# A nanobody interface with a Bacillota ATP-binding protein

## The starting design and its site

The starting nanobody rests mainly through CDR3 on a largely helical surface of its target, an ATP-binding protein from Bacillota.

Target sequence: MMICEVDDFRALKAALERMCAALERDAVPENAVFDCKLVASELLSNALRYGGGHAAFAAEKQGGEVVIRVRCANNFRPPDRVECSAVDAECGRGLFLVDALSASRTYSEEDGICVIVRIF

Starting nanobody: QVQLQESGGGLVQTGGSLRLSCKASGRGFSNYAMAWSRQAPGKQREFVASISRSGGSTYYSGSVKGRFTVSRDNAKETVYLQMNDLKPEDSAVYYCAAGVMNILTDDLDLYDYWGRGTQVTVSS

Computed backbone of the complex, before any changes:
Amino acid sequence: MMICEVDDFRALKAALERMCAALERDAVPENAVFDCKLVASELLSNALRYGGGHAAFAAEKQGGEVVIRVRCANNFRPPDRVECSAVDAECGRGLFLVDALSASRTYSEEDGICVIVRIF
Amino acid sequence: QVQLQESGGGLVQTGGSLRLSCKASGRGFSNYAMAWSRQAPGKQREFVASISRSGGSTYYSGSVKGRFTVSRDNAKETVYLQMNDLKPEDSAVYYCAAGVMNILTDDLDLYDYWGRGTQVTVSS
Repeated sequence: MMICEVDDFRALKAALERMCAALERDAVPENAVFDCKLVASELLSNALRYGGGHAAFAAEKQGGEVVIRVRCANNFRPPDRVECSAVDAECGRGLFLVDALSASRTYSEEDGICVIVRIF
Repeated sequence: QVQLQESGGGLVQTGGSLRLSCKASGRGFSNYAMAWSRQAPGKQREFVASISRSGGSTYYSGSVKGRFTVSRDNAKETVYLQMNDLKPEDSAVYYCAAGVMNILTDDLDLYDYWGRGTQVTVSS
């Protein structure tokens, strides 16, 4: 399990590198590690831009899945469903990509955003 | 997961123009912010230009602003650098970079993947 806090874009990049290294050590396939990198990047970027500028981040392989959790500093609640838009709202566009790459995305006040990425 | 290959470099006279291309292969070109950098012999790598995922926003170093234009064609998975009014100081190896973070930045450490570079030589 990898856990850290992220409060700027350099910390974000370092957190992604740590997550990828941890997943590789757990024998997660390269394509799944890459999907996780994209998902985590979008969630953490949203947290820095819209979620109060600070996030708790965790990632862990659990059987055939990787579980990614991001808890923002404020009560930012992401939309439950997004569509690709010509307006290109940055939060909405990023979550569209997350939803395209993940098996599920849920939100609760206790746990923040939880995304499941399947390993294939 | 993404491989970047630059092309279009060469020898050009002062005041001339070149257009560089960077072809991406692999997954998800439209998900990357892209940048160009350059490195002259004996000098540090320097930021040239960056472009957002959609191509809607661009950012330029002061040394090239007004002379260089970055653009992208996501359907062709290619980013371009149009270089006009070239000067001997523009001679360098030009590198294409891709980043998974959706950020328009001149901080080259924030990009994840780099091409092999293409040589541009501007003769006086």

All structures and mutation effects described here come from computational prediction, and none is measured. Residues are numbered sequentially along each chain, without an antibody numbering scheme.

The binder's Val100, Met101, Ile103 and Leu110 lie against the target's helices, while its Asp107, Asp109 and Asp112 meet basic side chains there. CDR1 covers target Phe34 and reaches Leu97, and CDR2 contributes a salt bridge. This design is the first running best.

## CDR3 and the helical face

The first step, D112Y, replaces the aspartate paired with target Lys37. It is predicted to weaken binding sharply, and the nanobody no longer has a reliable placement. The lost charge pairing is a likely cause, although the bulk of tyrosine may contribute.

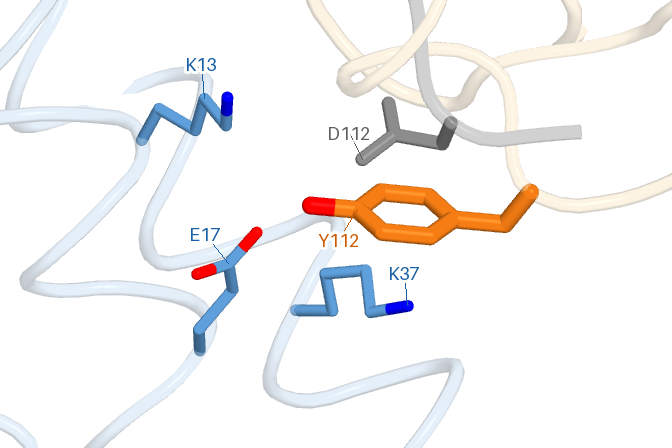
D112Y beside target Lys13, Glu17 and Lys37, with the old side chain gray, the new one orange and target residues blue. Throughout, dashed lines are the polar contacts of just the one model drawn; the text counts only contacts that most of the models share.

M101F changes a methionine lying against target Leu12 and Lys13, and D112H accompanies it at the partner of Lys37. The modelled interface deteriorates severely, leaving the pose uncertain. A mostly neutral histidine would replace the acid poorly, which could explain the result whatever phenylalanine does.

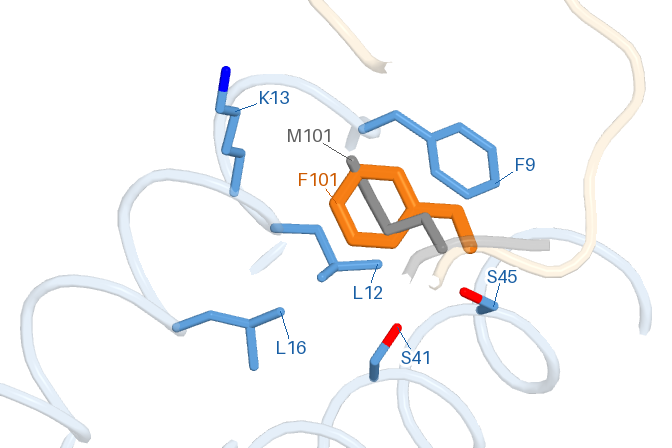
M101F among target Phe9, Leu12, Lys13 and Leu16.

The next step combines V100A with M101N. Binder Val100 touches target Lys37 and Leu38 and makes a backbone hydrogen bond to Ser41, while its neighbour covers Leu12 and Lys13. The pair is expected to hurt greatly, and no dependable complex emerges. Both mutations remove nonpolar surface, plausibly loosening the loop's hold on the helices.

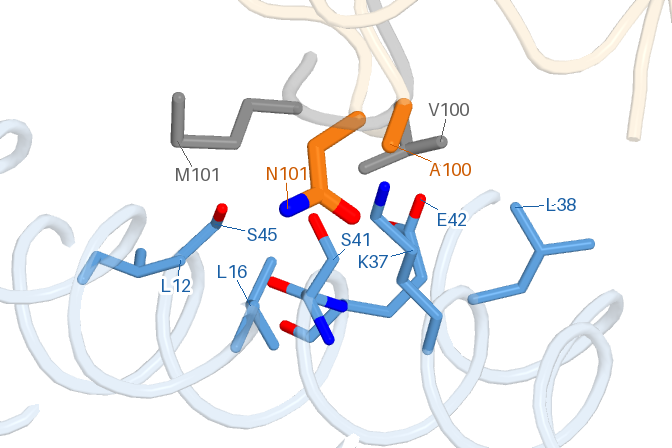
V100A and M101N laid onto the earlier design's pose, near target Leu12, Lys37, Leu38 and Ser41.

N102Y alters an asparagine that has a backbone hydrogen bond to target Arg49 and also bonds to Glu90. Predicted binding weakens steeply. The resulting pose is too uncertain to interpret, but a rigid aromatic ring may not fit this polar site.

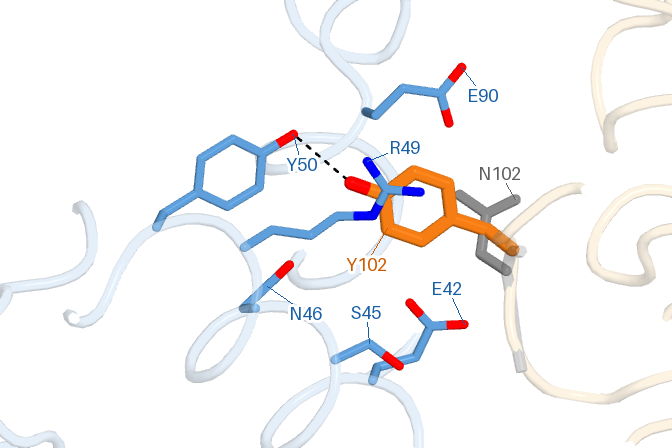
N102Y near target Glu42, Ser45, Arg49 and Glu90.

V100Y and N102I together change the valine on target Lys37 and Leu38 and the asparagine at Arg49 and Glu90. The modelled interface deteriorates markedly, with no settled orientation. Crowding at position 100 and loss of polarity at 102 are both possible causes.

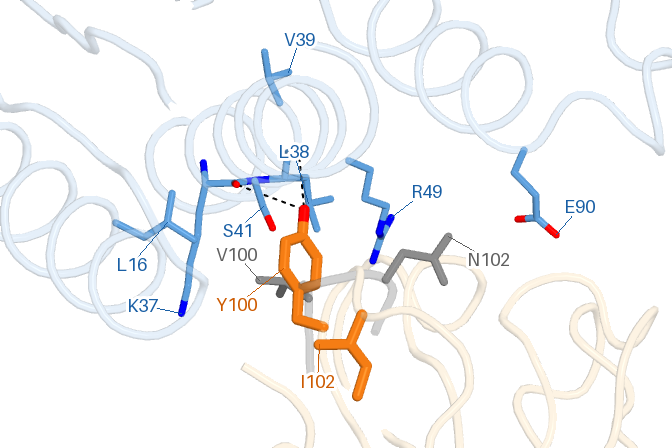
V100Y and N102I with target Lys37, Leu38, Arg49 and Glu90.

A broader step makes R27V, S30F, D107Q and L110D. Binder Arg27 touches target Phe34 and pairs with Asp35, whereas Ser30 has no steady partner. In CDR3, Asp107 pairs with target Arg10, and Leu110 rests on target Phe9, Arg10 and Lys13. The combination is expected to hurt badly, and the nanobody cannot be placed with confidence. Removing salt bridges while charging a hydrophobic contact offers a plausible explanation. The starting design remains the running best.

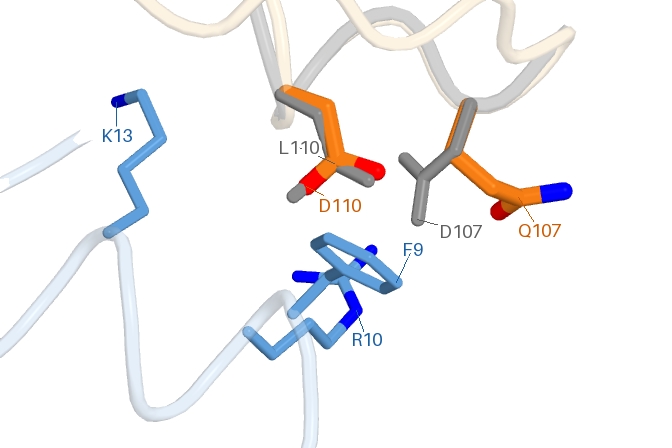
L110D and D107Q laid onto the earlier design's pose, beside target Phe9, Arg10 and Lys13.

## CDR1, CDR2 and the target loop

N31L changes the binder residue touching target Leu97, and R53Y replaces the arginine paired with target Glu42. The modelled interface improves, and both mutations enter the running best. Leu31 keeps the Leu97 contact, both new side chains lie against target Gly92 and Arg93, and Leu31 makes a backbone hydrogen bond to Arg93. Binder Val100 switches its backbone bond from Ser41 to Arg93, and Asn102 trades its Glu90 bond for contact with that same arginine. Closer packing around the target loop seems to outweigh the lost salt bridge, though neither mutation can be credited alone.

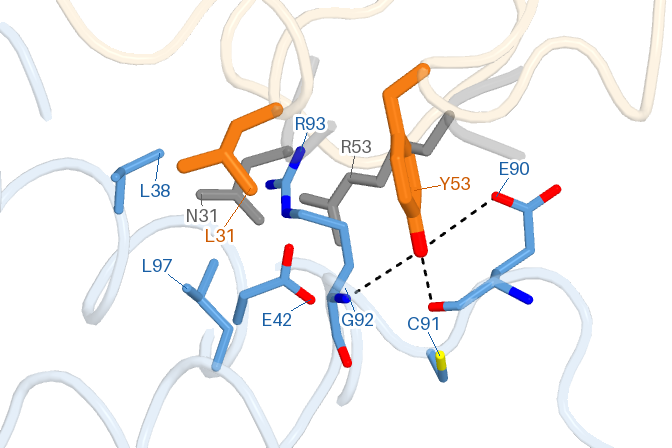
N31L and R53Y with target Glu42, Gly92, Arg93 and Leu97.

Y32V shortens a side chain resting on target Phe34, while N102R replaces the asparagine now at target Arg49 and Arg93. Together they are predicted to weaken binding. Val32 only grazes Phe34, and Arg102 gains a salt bridge to target Glu42 but sits near the positive Arg93. Binder Leu31 also loses its backbone bond. Repulsion and reduced packing may outweigh the new pairing.

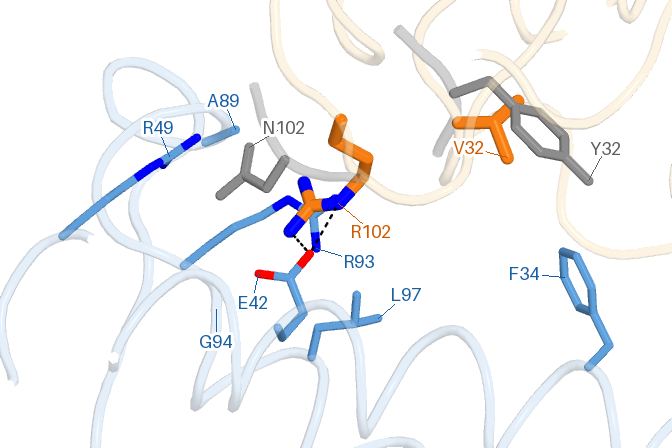
N102R and Y32V with target Phe34, Glu42, Arg49 and Arg93.

R27Y and S54V follow. Binder Arg27 touches target Phe34, pairs with Asp35 and bonds to the backbone of the target's Asn31; binder Ser54 scarcely reaches Glu90. This step is expected to hurt. Tyr27 retains Phe34 but offers Asp35 only a hydrogen bond. Val54 meets target Ala89 and Arg93, while binder Leu31, Val100 and Asn102 each lose an interaction with Arg93. The cost could lie in the missing charge or the rearranged loop contacts.

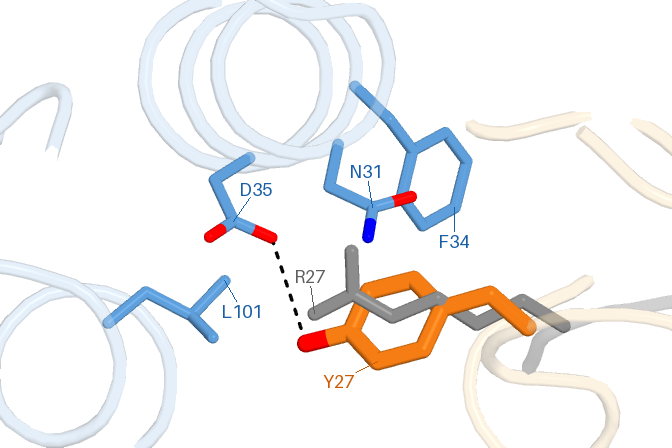
R27Y beside target Asn31, Phe34 and Asp35.

## CDR3 and CDR2 between helices and loop

D109E lengthens an acid that lies against target Arg10, pairs with it and makes a backbone hydrogen bond to Lys13. Predicted binding is essentially unchanged, so aspartate stays. Glutamate reproduces these contacts, suggesting that the flexible arginine accommodates either length.

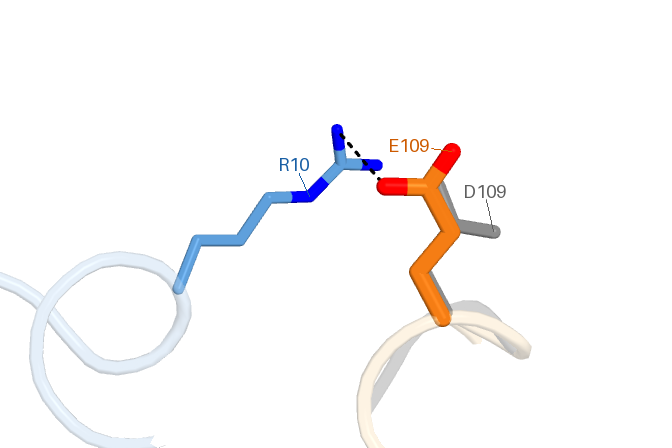
D109E beside target Arg10.

S54H, at the serine that brushes target Glu90, is paired with N102Y, at the contact with target Arg49 and Arg93. The modelled interface deteriorates drastically, and no trustworthy pose remains. N102Y did the same alone in the starting design, so histidine need not be responsible.

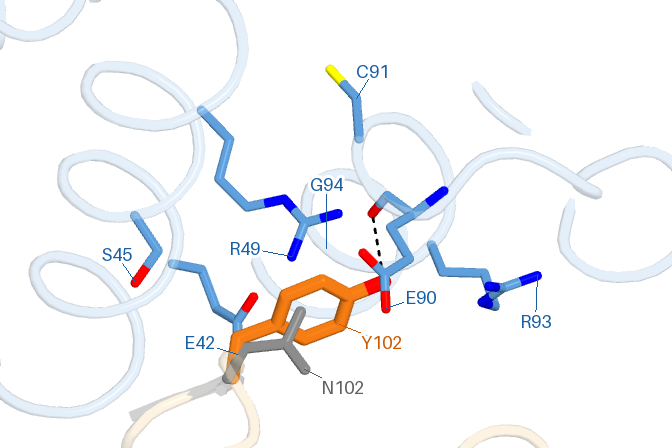
N102Y among target Glu42, Arg49, Glu90 and Arg93.

M101I exchanges the methionine on target Leu12 and Lys13 for a branched side chain. It is predicted to strengthen binding greatly and joins the running best. Ile101 keeps both contacts and adds target Phe9. Here the gain belongs to a single mutation, probably because the compact, less flexible isoleucine fits this hydrophobic patch more snugly.

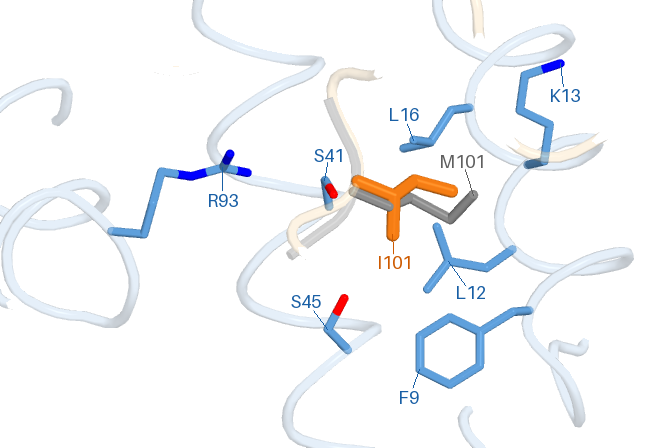
M101I among target Phe9, Leu12, Lys13 and Leu16.

Y53I removes a tyrosine that now lies along target Glu90, Gly92 and Arg93 and bonds to the backbone of the first two. The modelled interface is about as good as before, and tyrosine is retained. Ile53 touches only Arg93, while binder Tyr111 and Tyr113 gain hydrogen bonds to target Lys13 and Lys37, respectively, perhaps compensating.

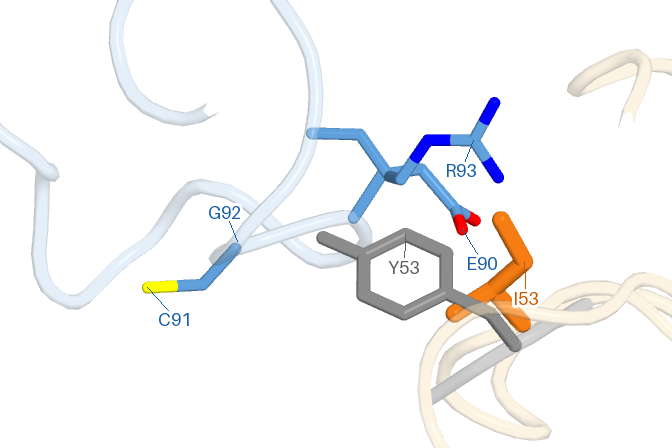
Y53I beside target Glu90, Cys91, Gly92 and Arg93.

## Contacts around Phe34, Glu90 and Arg10

One step combines Y32L, A33N, G56S and D109E. In the binder, Tyr32 rests on target Phe34, Ala33 has no steady contact, Gly56 skims target Glu90, and Asp109 engages target Arg10 and Lys13. The set is expected to help, and all four mutations are carried forward. Ser56 bonds to Glu90, Glu109 preserves the aspartate's contacts, and Asn33 finds no regular partner. Leu32 largely releases Phe34, which binder Val2 now touches, and the Tyr111 and Tyr113 bonds to the target lysines appear here too. The gain may reflect a small resettling of the nanobody and cannot be assigned to one mutation.

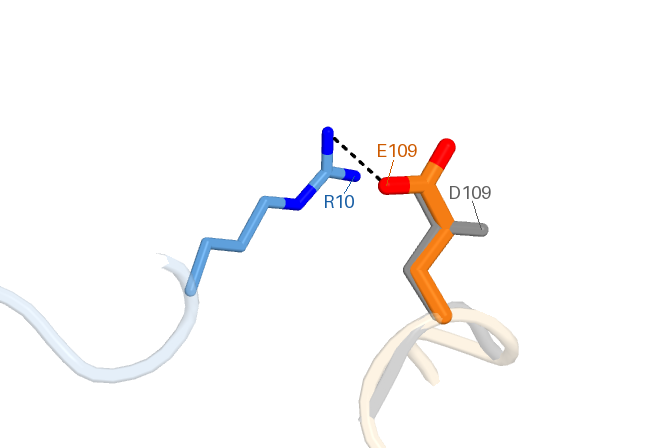
D109E with target Arg10.

I103V trims the side chain lying on target Phe9. Predicted binding holds level, and isoleucine stays. Val103 makes only glancing contact with target Phe9 and Arg49, suggesting that close packing here is dispensable, perhaps because binder Ile101 and Leu110 also cover Phe9.

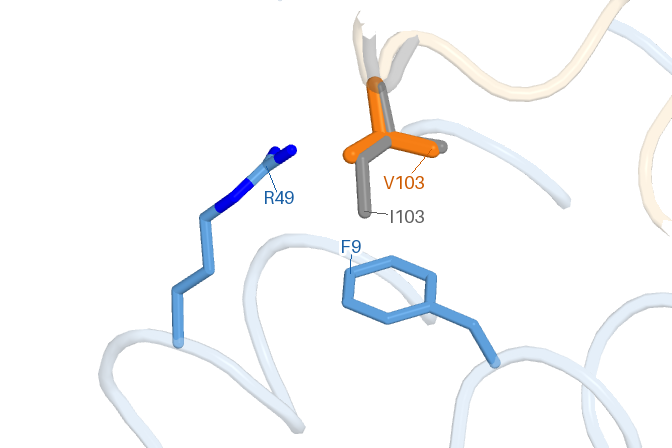
I103V near target Phe9 and Arg49.

R27K, S52G, V100F and D107G come together. Binder Arg27 engages target Phe34 and Asp35, and Ser52 lightly touches target Glu90. Binder Val100 sits on Lys37 and Leu38 with a backbone bond to Arg93, and Asp107 pairs with target Arg10. The modelled interface deteriorates sharply. Lys27 preserves the arginine's contacts, Gly52 remains marginal, and Phe100 even adds target Phe34 and a backbone bond to Ser41. However, Gly107 loses the salt bridge, and binder Val2, Leu31 and Tyr111 each lose a contact. The missing charge, more flexible loops or strain from the ring could be responsible.

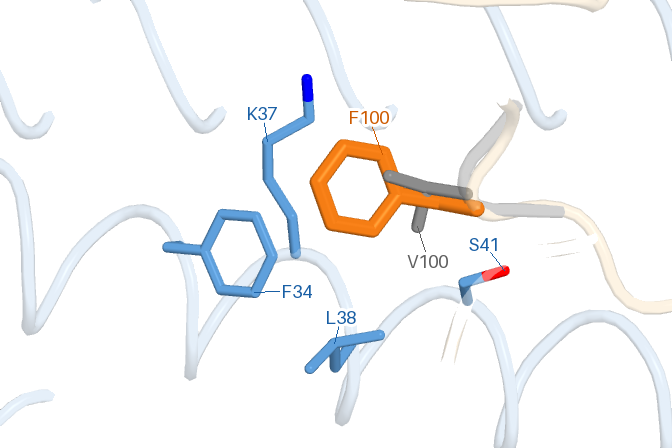
V100F among target Phe34, Lys37, Leu38 and Ser41.

Y53K and V100W replace the tyrosine on target Glu90 and Arg93 and the valine on Lys37 and Leu38. They are predicted to weaken binding severely, leaving no credible docking arrangement. Tryptophan may be too large for the site, and lysine may be repelled by Arg93.

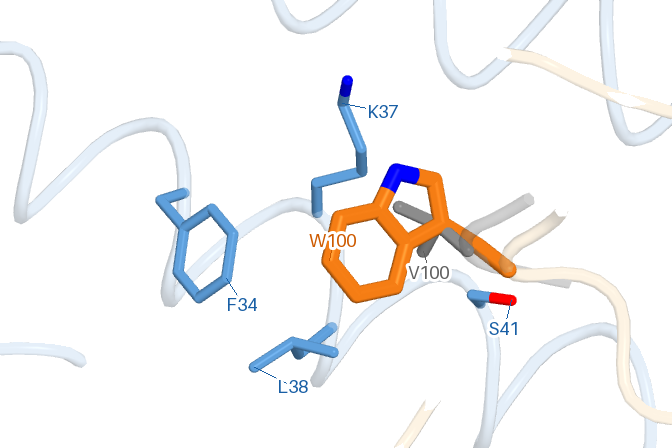
V100W among target Phe34, Lys37, Leu38 and Ser41.

S56D puts an acid in place of the serine bonded to target Glu90. It is expected to make little difference, and serine is kept. Asp56 has no steady contact, so the serine's hydrogen bond seems an unlikely sole explanation for the gain when it was introduced.

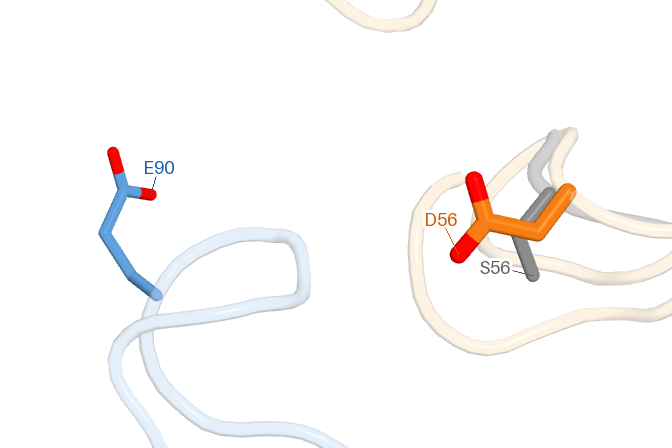
S56D near target Glu90.

## The whole interface

The best design overall carries N31L, Y32L, A33N, R53Y, G56S, M101I and D109E. Its interface is modelled with confidence, and its predicted binding is far stronger than that of the starting design.

Final nanobody: QVQLQESGGGLVQTGGSLRLSCKASGRGFSLLNMAWSRQAPGKQREFVASISYSGSSTYYSGSVKGRFTVSRDNAKETVYLQMNDLKPEDSAVYYCAAGVINILTDDLELYDYWGRGTQVTVSS

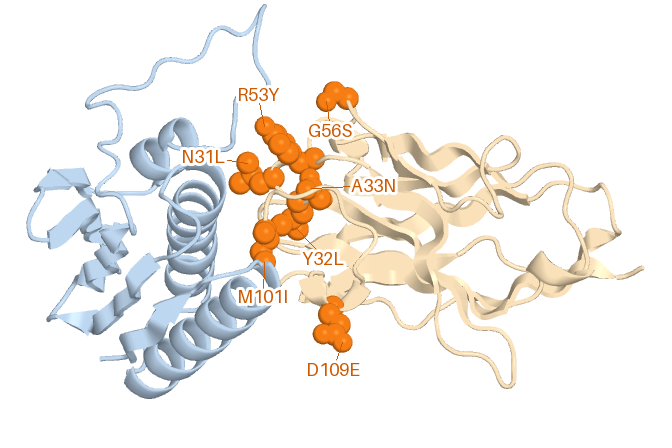
The final complex, with the target pale blue, the binder pale orange and side chains that differ from the start as orange spheres.

The predictions favor compact hydrophobic side chains against this target's helices. The clearest case is binder Ile101 on target Phe9, Leu12 and Lys13. Leu110 packs nearby, and position 103 accepts isoleucine or valine. Valine appears to suit position 100, since every smaller or aromatic replacement fares much worse, although always alongside other mutations.

Around this core, the models favor complementary charges: binder Asp112 for target Lys37, either acid at 109 for Arg10 and, less certainly, an acid at 107 for Arg10 and a base at 27 for Asp35. At the target loop around Arg93, they prefer uncharged packing from binder Leu31 together with tyrosine or isoleucine at 53, and a small polar asparagine at 102. Position 56 tolerates serine or aspartate. The changes they disfavor are aromatic bulk at 100 or 102, added positive charge beside Arg93, loss of the CDR3 acids, and polar replacements in the hydrophobic core.